Mutations in a minibinder against a dioxygenase ferredoxin

The target was the ferredoxin subunit of 3-phenylpropionate/trans-cinnamate dioxygenase from Microbacteriaceae.

Target sequence: MSRMKALDLSDLVQDQATRVVLDDVPMAVVLDSEGNVHAIGDTCTHGEISLSEGFVDGDTLECWAHGSAFSLCTGKPLNLPAYEPVPVYVVEIEDGVVYIDPHVTKEIAV

Starting binder sequence: GISEEERRRMLRELEERFELMANPEYQEREWRRNKKVLRRKGVDVTTPEARERFARGYREGIEEVARMIEELQ

Backbone model:
């Protein structure tokens, strides 16, 4: 009811971001090198640039336009010019399917 | 607000970012990195339109850095 199917786990390519839109909420979904699946907001905080077109490195995703990287775990920018975090979504995997509720984000401690 | 020390630190970081992005060799390197991602997604990166889209987004990135520098000065 609240969570939606985002995609099949097998559709993800390790260390690449895949863009998914759920209930009009665009997300960058990443399968990292340790097998963890992350979902963060797809829009870079400095414009309409898609983060899913950027560069995955470990647990970070770097915007191709500004060079700011964001933590996949916390959504916080690691360097300027990005200053504000992107939302981080709760990911559930069941029977090889990735589920996300686009209206539920993780609480990030300051 | 931010402290004067934080403001100066942010300015230094932004100015370094601006200088890096203004370097044509760095821009070409970033284009090559972006092309790899786009190719994996099935985008035809050989078209003039693909390069023009990159150049526009990259220019917007430089302009955002410049705007932040002006705001912090």
């Amino acid at each position: 009811m609240s969570r939606m199917k985002a995609l099949d786990l097998s559709d993800l390519v390790q260390d690449q971001a895949t863009r998914v839109v759920l209930d009009d909420v665009p997300m960058a979904v990443v399968l990292d090198s340790e097998g963890n699946v992350h979902a963060i907001g797809d829009t870079c905080t400095h414009g309409e640039i898609s983060l899913s077109e950027g560069f995955v490195d470990g647990d970070t995703l770097e915007c191709w336009a500004h060079g700011s990287a964001f933590s996949l775990c916390t959504g916080k920018p690691l360097n300027l010019p990005a200053y504000e975090p992107v939302p981080v979504y709760v990911v559930e995997i069941e029977d090889g399917v990735v589920y996300i509720d686009p209206h539920v984000t993780k609480e990030i401690a300051v | 607000g931010i402290s004067e020390e934080e403001r100066r630190r942010m300015l230094r970081e932004l100015e370094e970012r601006f200088e890096l992005m203004a370097n044509p060799e760095y821009q070409e390197r970033e284009w090559r990195r972006n092309k790899k991602v786009l190719r994996r997604k099935g985008v035809d990166v050989t078209t003039p339109e693909a390069r023009e889209r990159f150049a526009r987004g990259y220019r917007e990135g430089i302009e955002e850095v410049a705007r932040m520098i002006e705001e912090l000065q």

All structures and binding changes came from a model's prediction of each variant's interface, and none was measured.

Design 1. E30A, in the binder's second helix, weakened predicted binding and was dropped. Glu30 had lain near the similarly charged Glu62 of the target, whereas alanine only grazed target Phe55 and Trp64. Any relief from repulsion was apparently outweighed by losing most of the side chain.

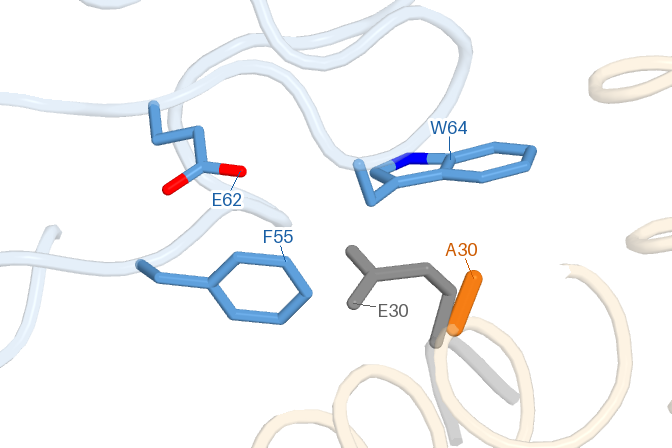
E30A beside target Phe55, Glu62 and Trp64, with the old side chain gray, the new one orange and target residues blue. Only one of the repeated predictions is pictured each time, with dashes for its possible hydrogen bonds; only those that persist from model to model count as bonds in the text.

Design 2. E64L, in the third helix, had a positive predicted effect and became the running best. Glu64 had rested against target His46, while leucine lay against target Thr45, His66 and Pro81. Either the new nonpolar contact or the removal of a negative charge could have accounted for the gain.

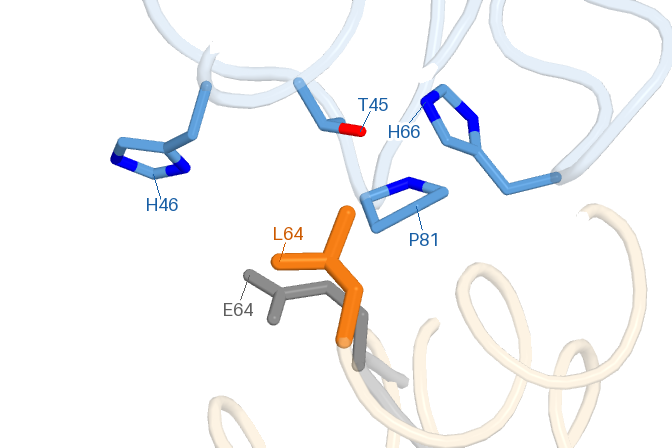
E64L with target Thr45, His46, His66 and Pro81.

Design 3. Y58I, also in the third helix, left predicted binding about the same and was not kept. Tyrosine had only brushed target Trp64 and Ala65. Isoleucine met Ala65 more fully, but elsewhere binder Arg40 lost its hydrogen bond to target Gln16.

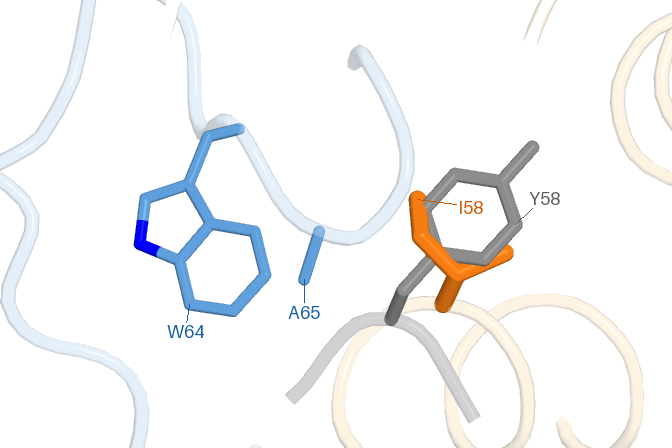
Y58I beside target Trp64 and Ala65.

Design 4. With E30Q, predicted binding was stronger, and the mutation joined the running best. Glutamine is about the size of glutamate, but its neutral amide can donate hydrogen bonds. It bonded to target Glu62, and this switch from repulsion to attraction probably explained the gain. Binder Arg17 also picked up contact with target Gly67.

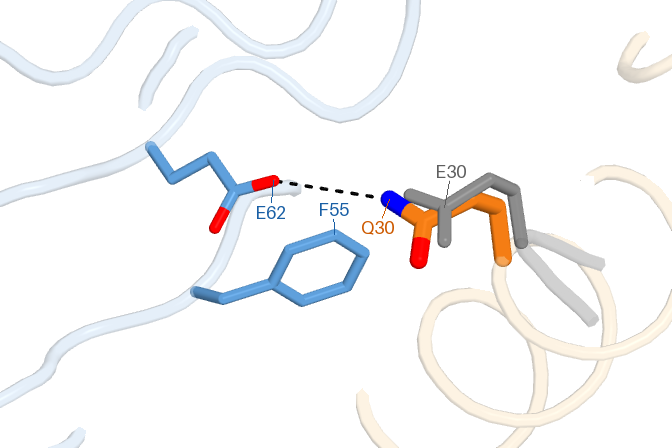
E30Q with target Phe55 and Glu62.

Design 5. R40T/F54M/Y58Q, spanning the second and third helices, had a negative predicted effect and was discarded. Each new residue kept its predecessor's target partners: Thr40 hydrogen-bonded to Gln16, Met54 lay against Trp64, and Gln58 skimmed Trp64 and Ala65. However, binder Arg17 and Leu38 lost touch with target Gly67 and Glu53, respectively. No single mutation could be blamed.

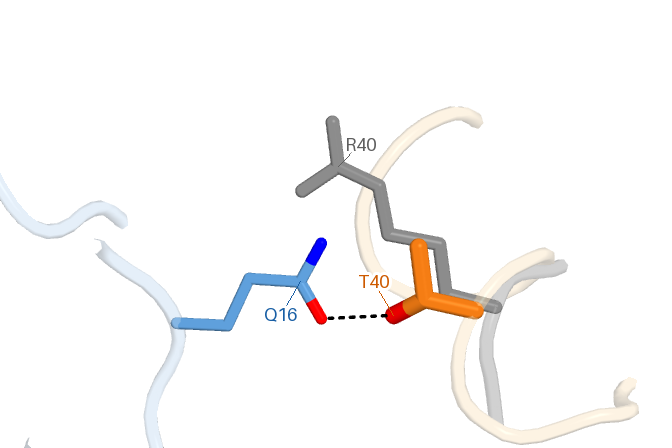
R40T beside target Gln16.

Design 6. Q30Y made predicted binding far weaker, so Gln30 stayed. Tyrosine preserved the hydrogen bond to target Glu62 and added contact with target Phe55, Trp64 and Gly67. These contacts did not explain the decline, though the bulky ring may have been hard to accommodate.

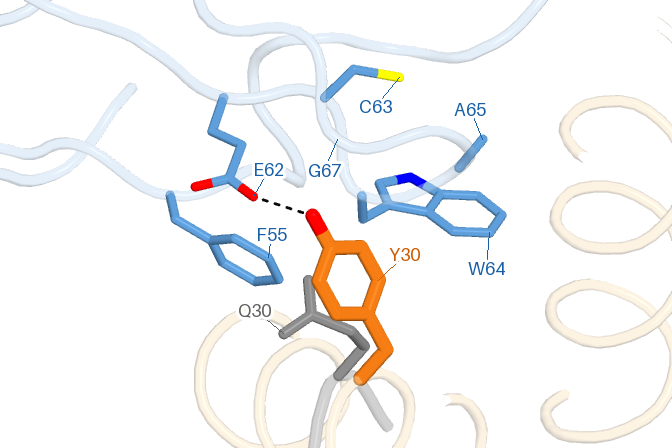
Q30Y among target Phe55, Glu62, Trp64, Gly67 and their neighbors.

Design 7. R40H, in the second helix, was neutral in the prediction and was not adopted. Like arginine, histidine touched target Gln16 and hydrogen-bonded to it, suggesting that arginine's length and full positive charge were unnecessary here.

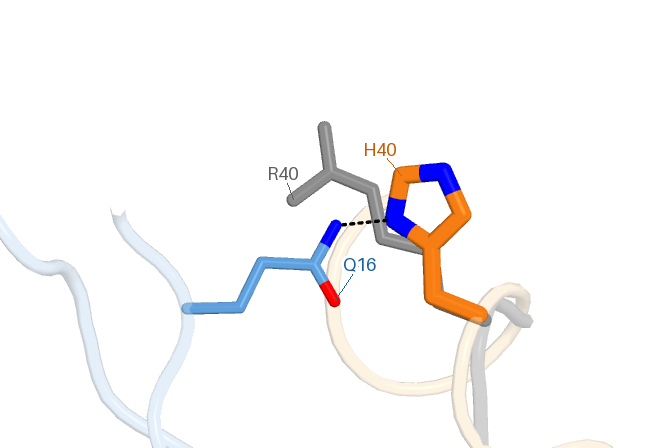
R40H beside target Gln16.

Design 8. N34L/R40G/K41Q, all in the second helix, made the design more likely to bind, by the model, and became the running best. Leu34 gave up asparagine's hydrogen bond to the backbone of target Glu53 but stayed against target Phe55 and Trp64, whose aromatic rings suit a nonpolar neighbor. Gly40 lost the hydrogen bond and most contact with target Gln16. Gln41 kept lysine's hydrogen bonds to the backbone of target Ala17 and Ser52, without the charge. The gain could be credited only to the group.

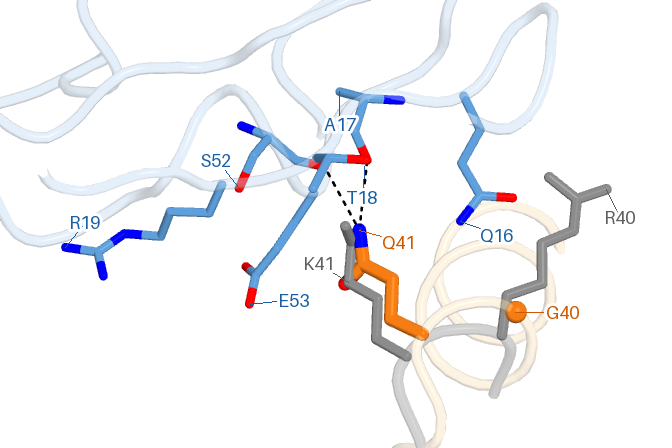
K41Q and R40G near target Gln16, Ala17, Ser52 and their neighbors.

Design 9. The predicted effect of R17I, in the first helix, was negative, and arginine was retained. It had hydrogen-bonded to the backbone of target His66 and touched Gly67. Isoleucine met target Leu80 instead, and its side chain's inability to supply that bond plausibly explained the loss. Meanwhile, target Tyr83 exchanged contact with binder Met68 for binder Met10.

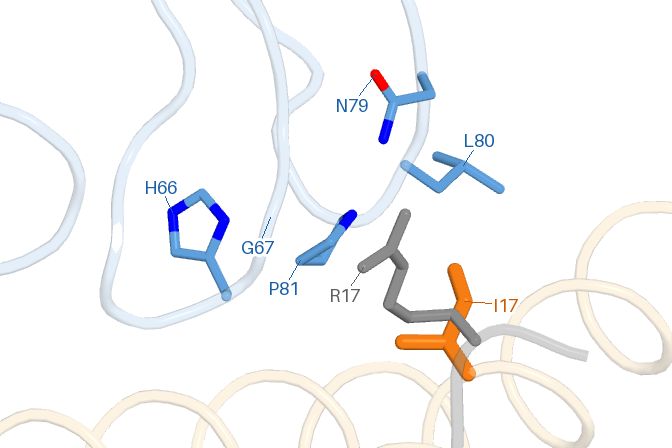
R17I with target His66, Gly67, Asn79, Leu80 and Pro81.

Design 10. L64Q left predicted binding essentially unchanged, and leucine stayed. Glutamine still touched target Pro81 but traded His66 for His46, while binder Leu34 lost contact with target Phe55. Since a neutral polar residue did about as well as leucine, the earlier gain from E64L probably owed more to removing charge than to adding hydrophobic surface.

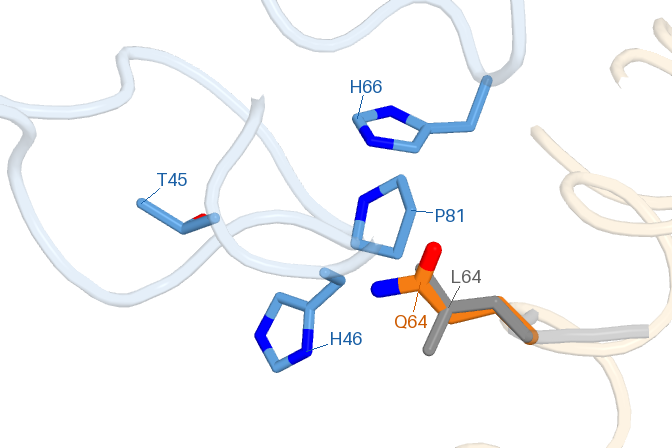
L64Q with target Thr45, His46, His66 and Pro81.

Design 11. L34I gave weaker predicted binding than the running best and was rejected. Both isomers contacted target Phe55 and Trp64, but binder Gln41 lost its hydrogen bond to the backbone of target Ala17. Isoleucine branches closer to the main chain and favors helices less, so it may have fitted less comfortably despite being similarly nonpolar.

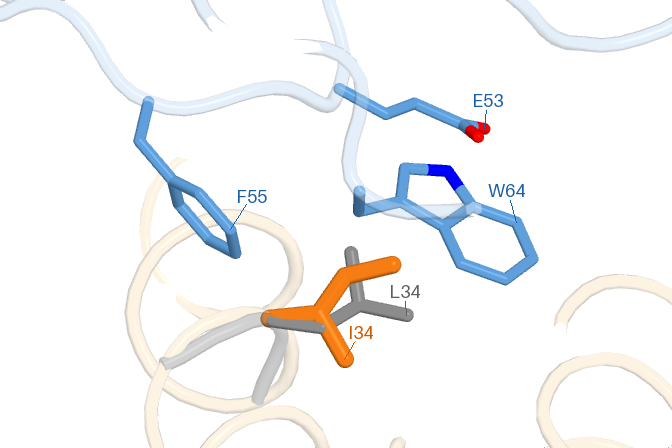
L34I beside target Glu53, Phe55 and Trp64.

Design 12. L34I/R53D/G61N had a strongly negative predicted effect and was discarded. Ile34 kept target Trp64 but lost Phe55. In the third helix, Asp53 forfeited arginine's salt bridge to target Glu53 and found no stable partner, while Asn61 pressed against target Ala65 and His66, which glycine had scarcely reached. Binder Gln30 gained a hydrogen bond to the backbone of target Trp64, and binder Leu64 lost target Pro81. Charge reversal or crowding may have compounded the cost of L34I, but neither was tested alone.

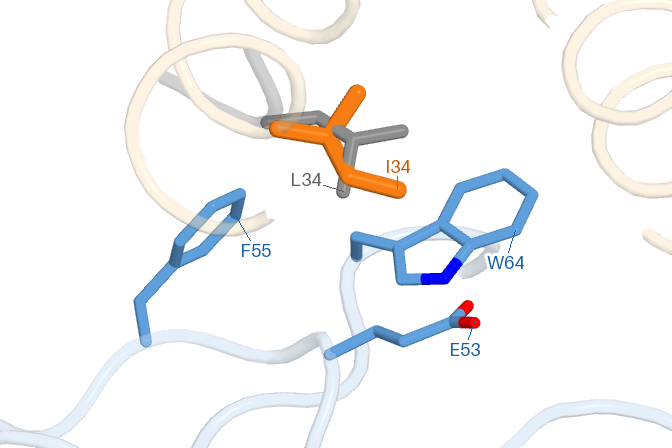
L34I, from the triple mutant, with target Glu53, Phe55 and Trp64.

Design 13. Y58M made no appreciable difference to predicted binding and was not kept. Methionine replaced tyrosine's glancing contacts with a closer approach to target Ala65, as isoleucine had. Elsewhere, binder Leu34 parted from target Phe55, and binder Gln41 lost its bond to target Ala17.

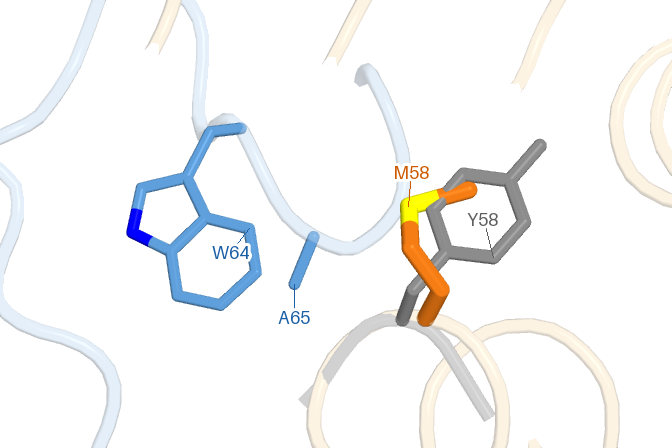
Y58M beside target Trp64 and Ala65.

Design 14. With R53K, the design was about as likely to bind, by the model, and Arg53 remained. Lysine preserved the salt bridge to target Glu53, suggesting that either long, positively charged side chain could serve.

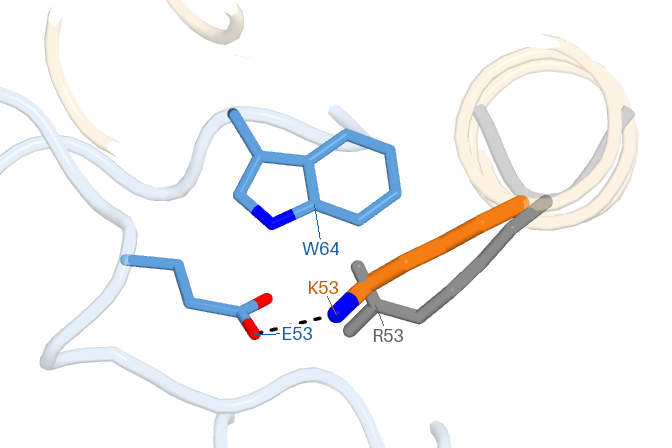
R53K with target Glu53 and Trp64.

Design 15. E13A/L14M/L34K weakened predicted binding and was dropped. In the first helix, Ala13 lost glutamate's contact with target Leu80, including a hydrogen bond to its backbone, while Met14 kept leucine's contacts with target Leu80 and Pro81. Lys34 formed a salt bridge with target Glu53 and still touched Trp64, but left Phe55. The new ion pair may not have repaid these losses, although the individual effects were not separated.

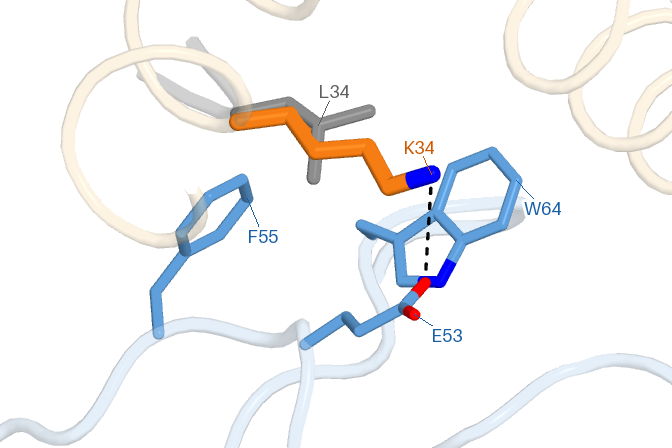
L34K beside target Glu53, Phe55 and Trp64.

Design 16. The predicted effect of G40Q was negligible, so glycine stayed. Glutamine restored close contact and a hydrogen bond with target Gln16, but binder Gln41 lost its bond to target Ala17, and binder Met68 left target Tyr83. Reaching Gln16 seemed to bring little net benefit.

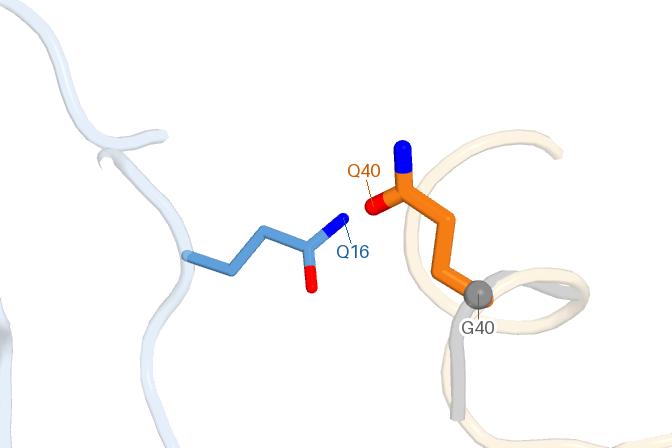
G40Q beside target Gln16.

Design 17. E13D left predicted binding level with the running best and was not adopted. The shorter aspartate hardly reached target Leu80 and lost the hydrogen bond to its backbone, and binder Gln41 again lost its bond to target Ala17. Neither bond therefore appeared essential, which also made the Ala17 bond an unlikely sole explanation for the L34I result.

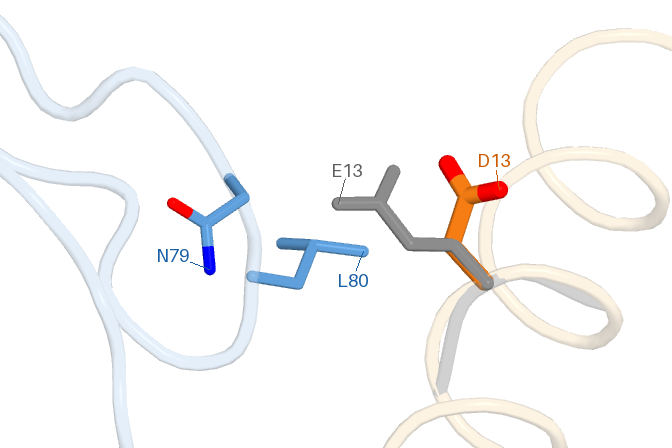
E13D with target Asn79 and Leu80.

The best design overall carried E30Q/N34L/R40G/K41Q/E64L. Its predicted binding was far stronger than that of the starting binder, and its interface was modelled with confidence.

Final binder sequence: GISEEERRRMLRELEERFELMANPEYQERQWRRLKKVLRGQGVDVTTPEARERFARGYREGIELVARMIEELQ

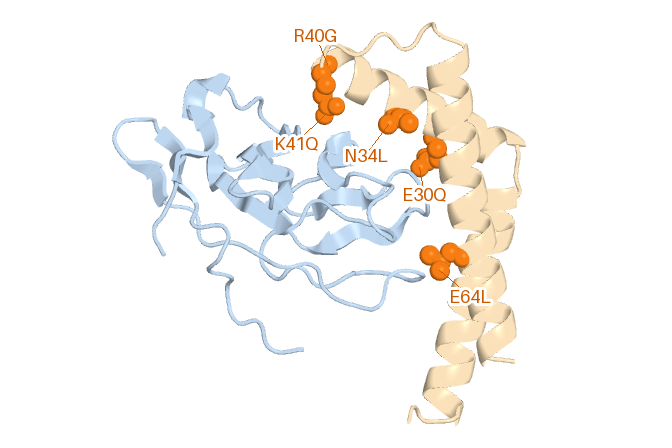
The final complex, with the target pale blue, the binder pale orange and the side chains that differ from the start as orange spheres.

The predictions favored a binder that covered two target patches with largely nonpolar side chains. Binder Leu34, Val37 and Phe54 covered target Phe55 and Trp64, while binder Met10, Leu14, Leu64, Val65 and Met68 gathered around target Leu80 and Pro81. Polar contacts completed the interface: binder Gln30 and Arg33 met target Glu62, binder Arg53 paired with target Glu53, and binder Arg17 and Gln41 bonded to the target backbone. Several of these positions were never varied, so their importance was inferred from structure alone.

The clearest preferences were for glutamine at binder position 30, leucine over isoleucine at 34, arginine over isoleucine at 17, and an uncharged residue at 64. Arginine or lysine served at 53, and positions 40 and 58 tolerated several side chains. The predictions argued against glutamate at 30 or 64, against a very small or bulky aromatic residue at 30, and, less certainly, against an acidic residue at 53.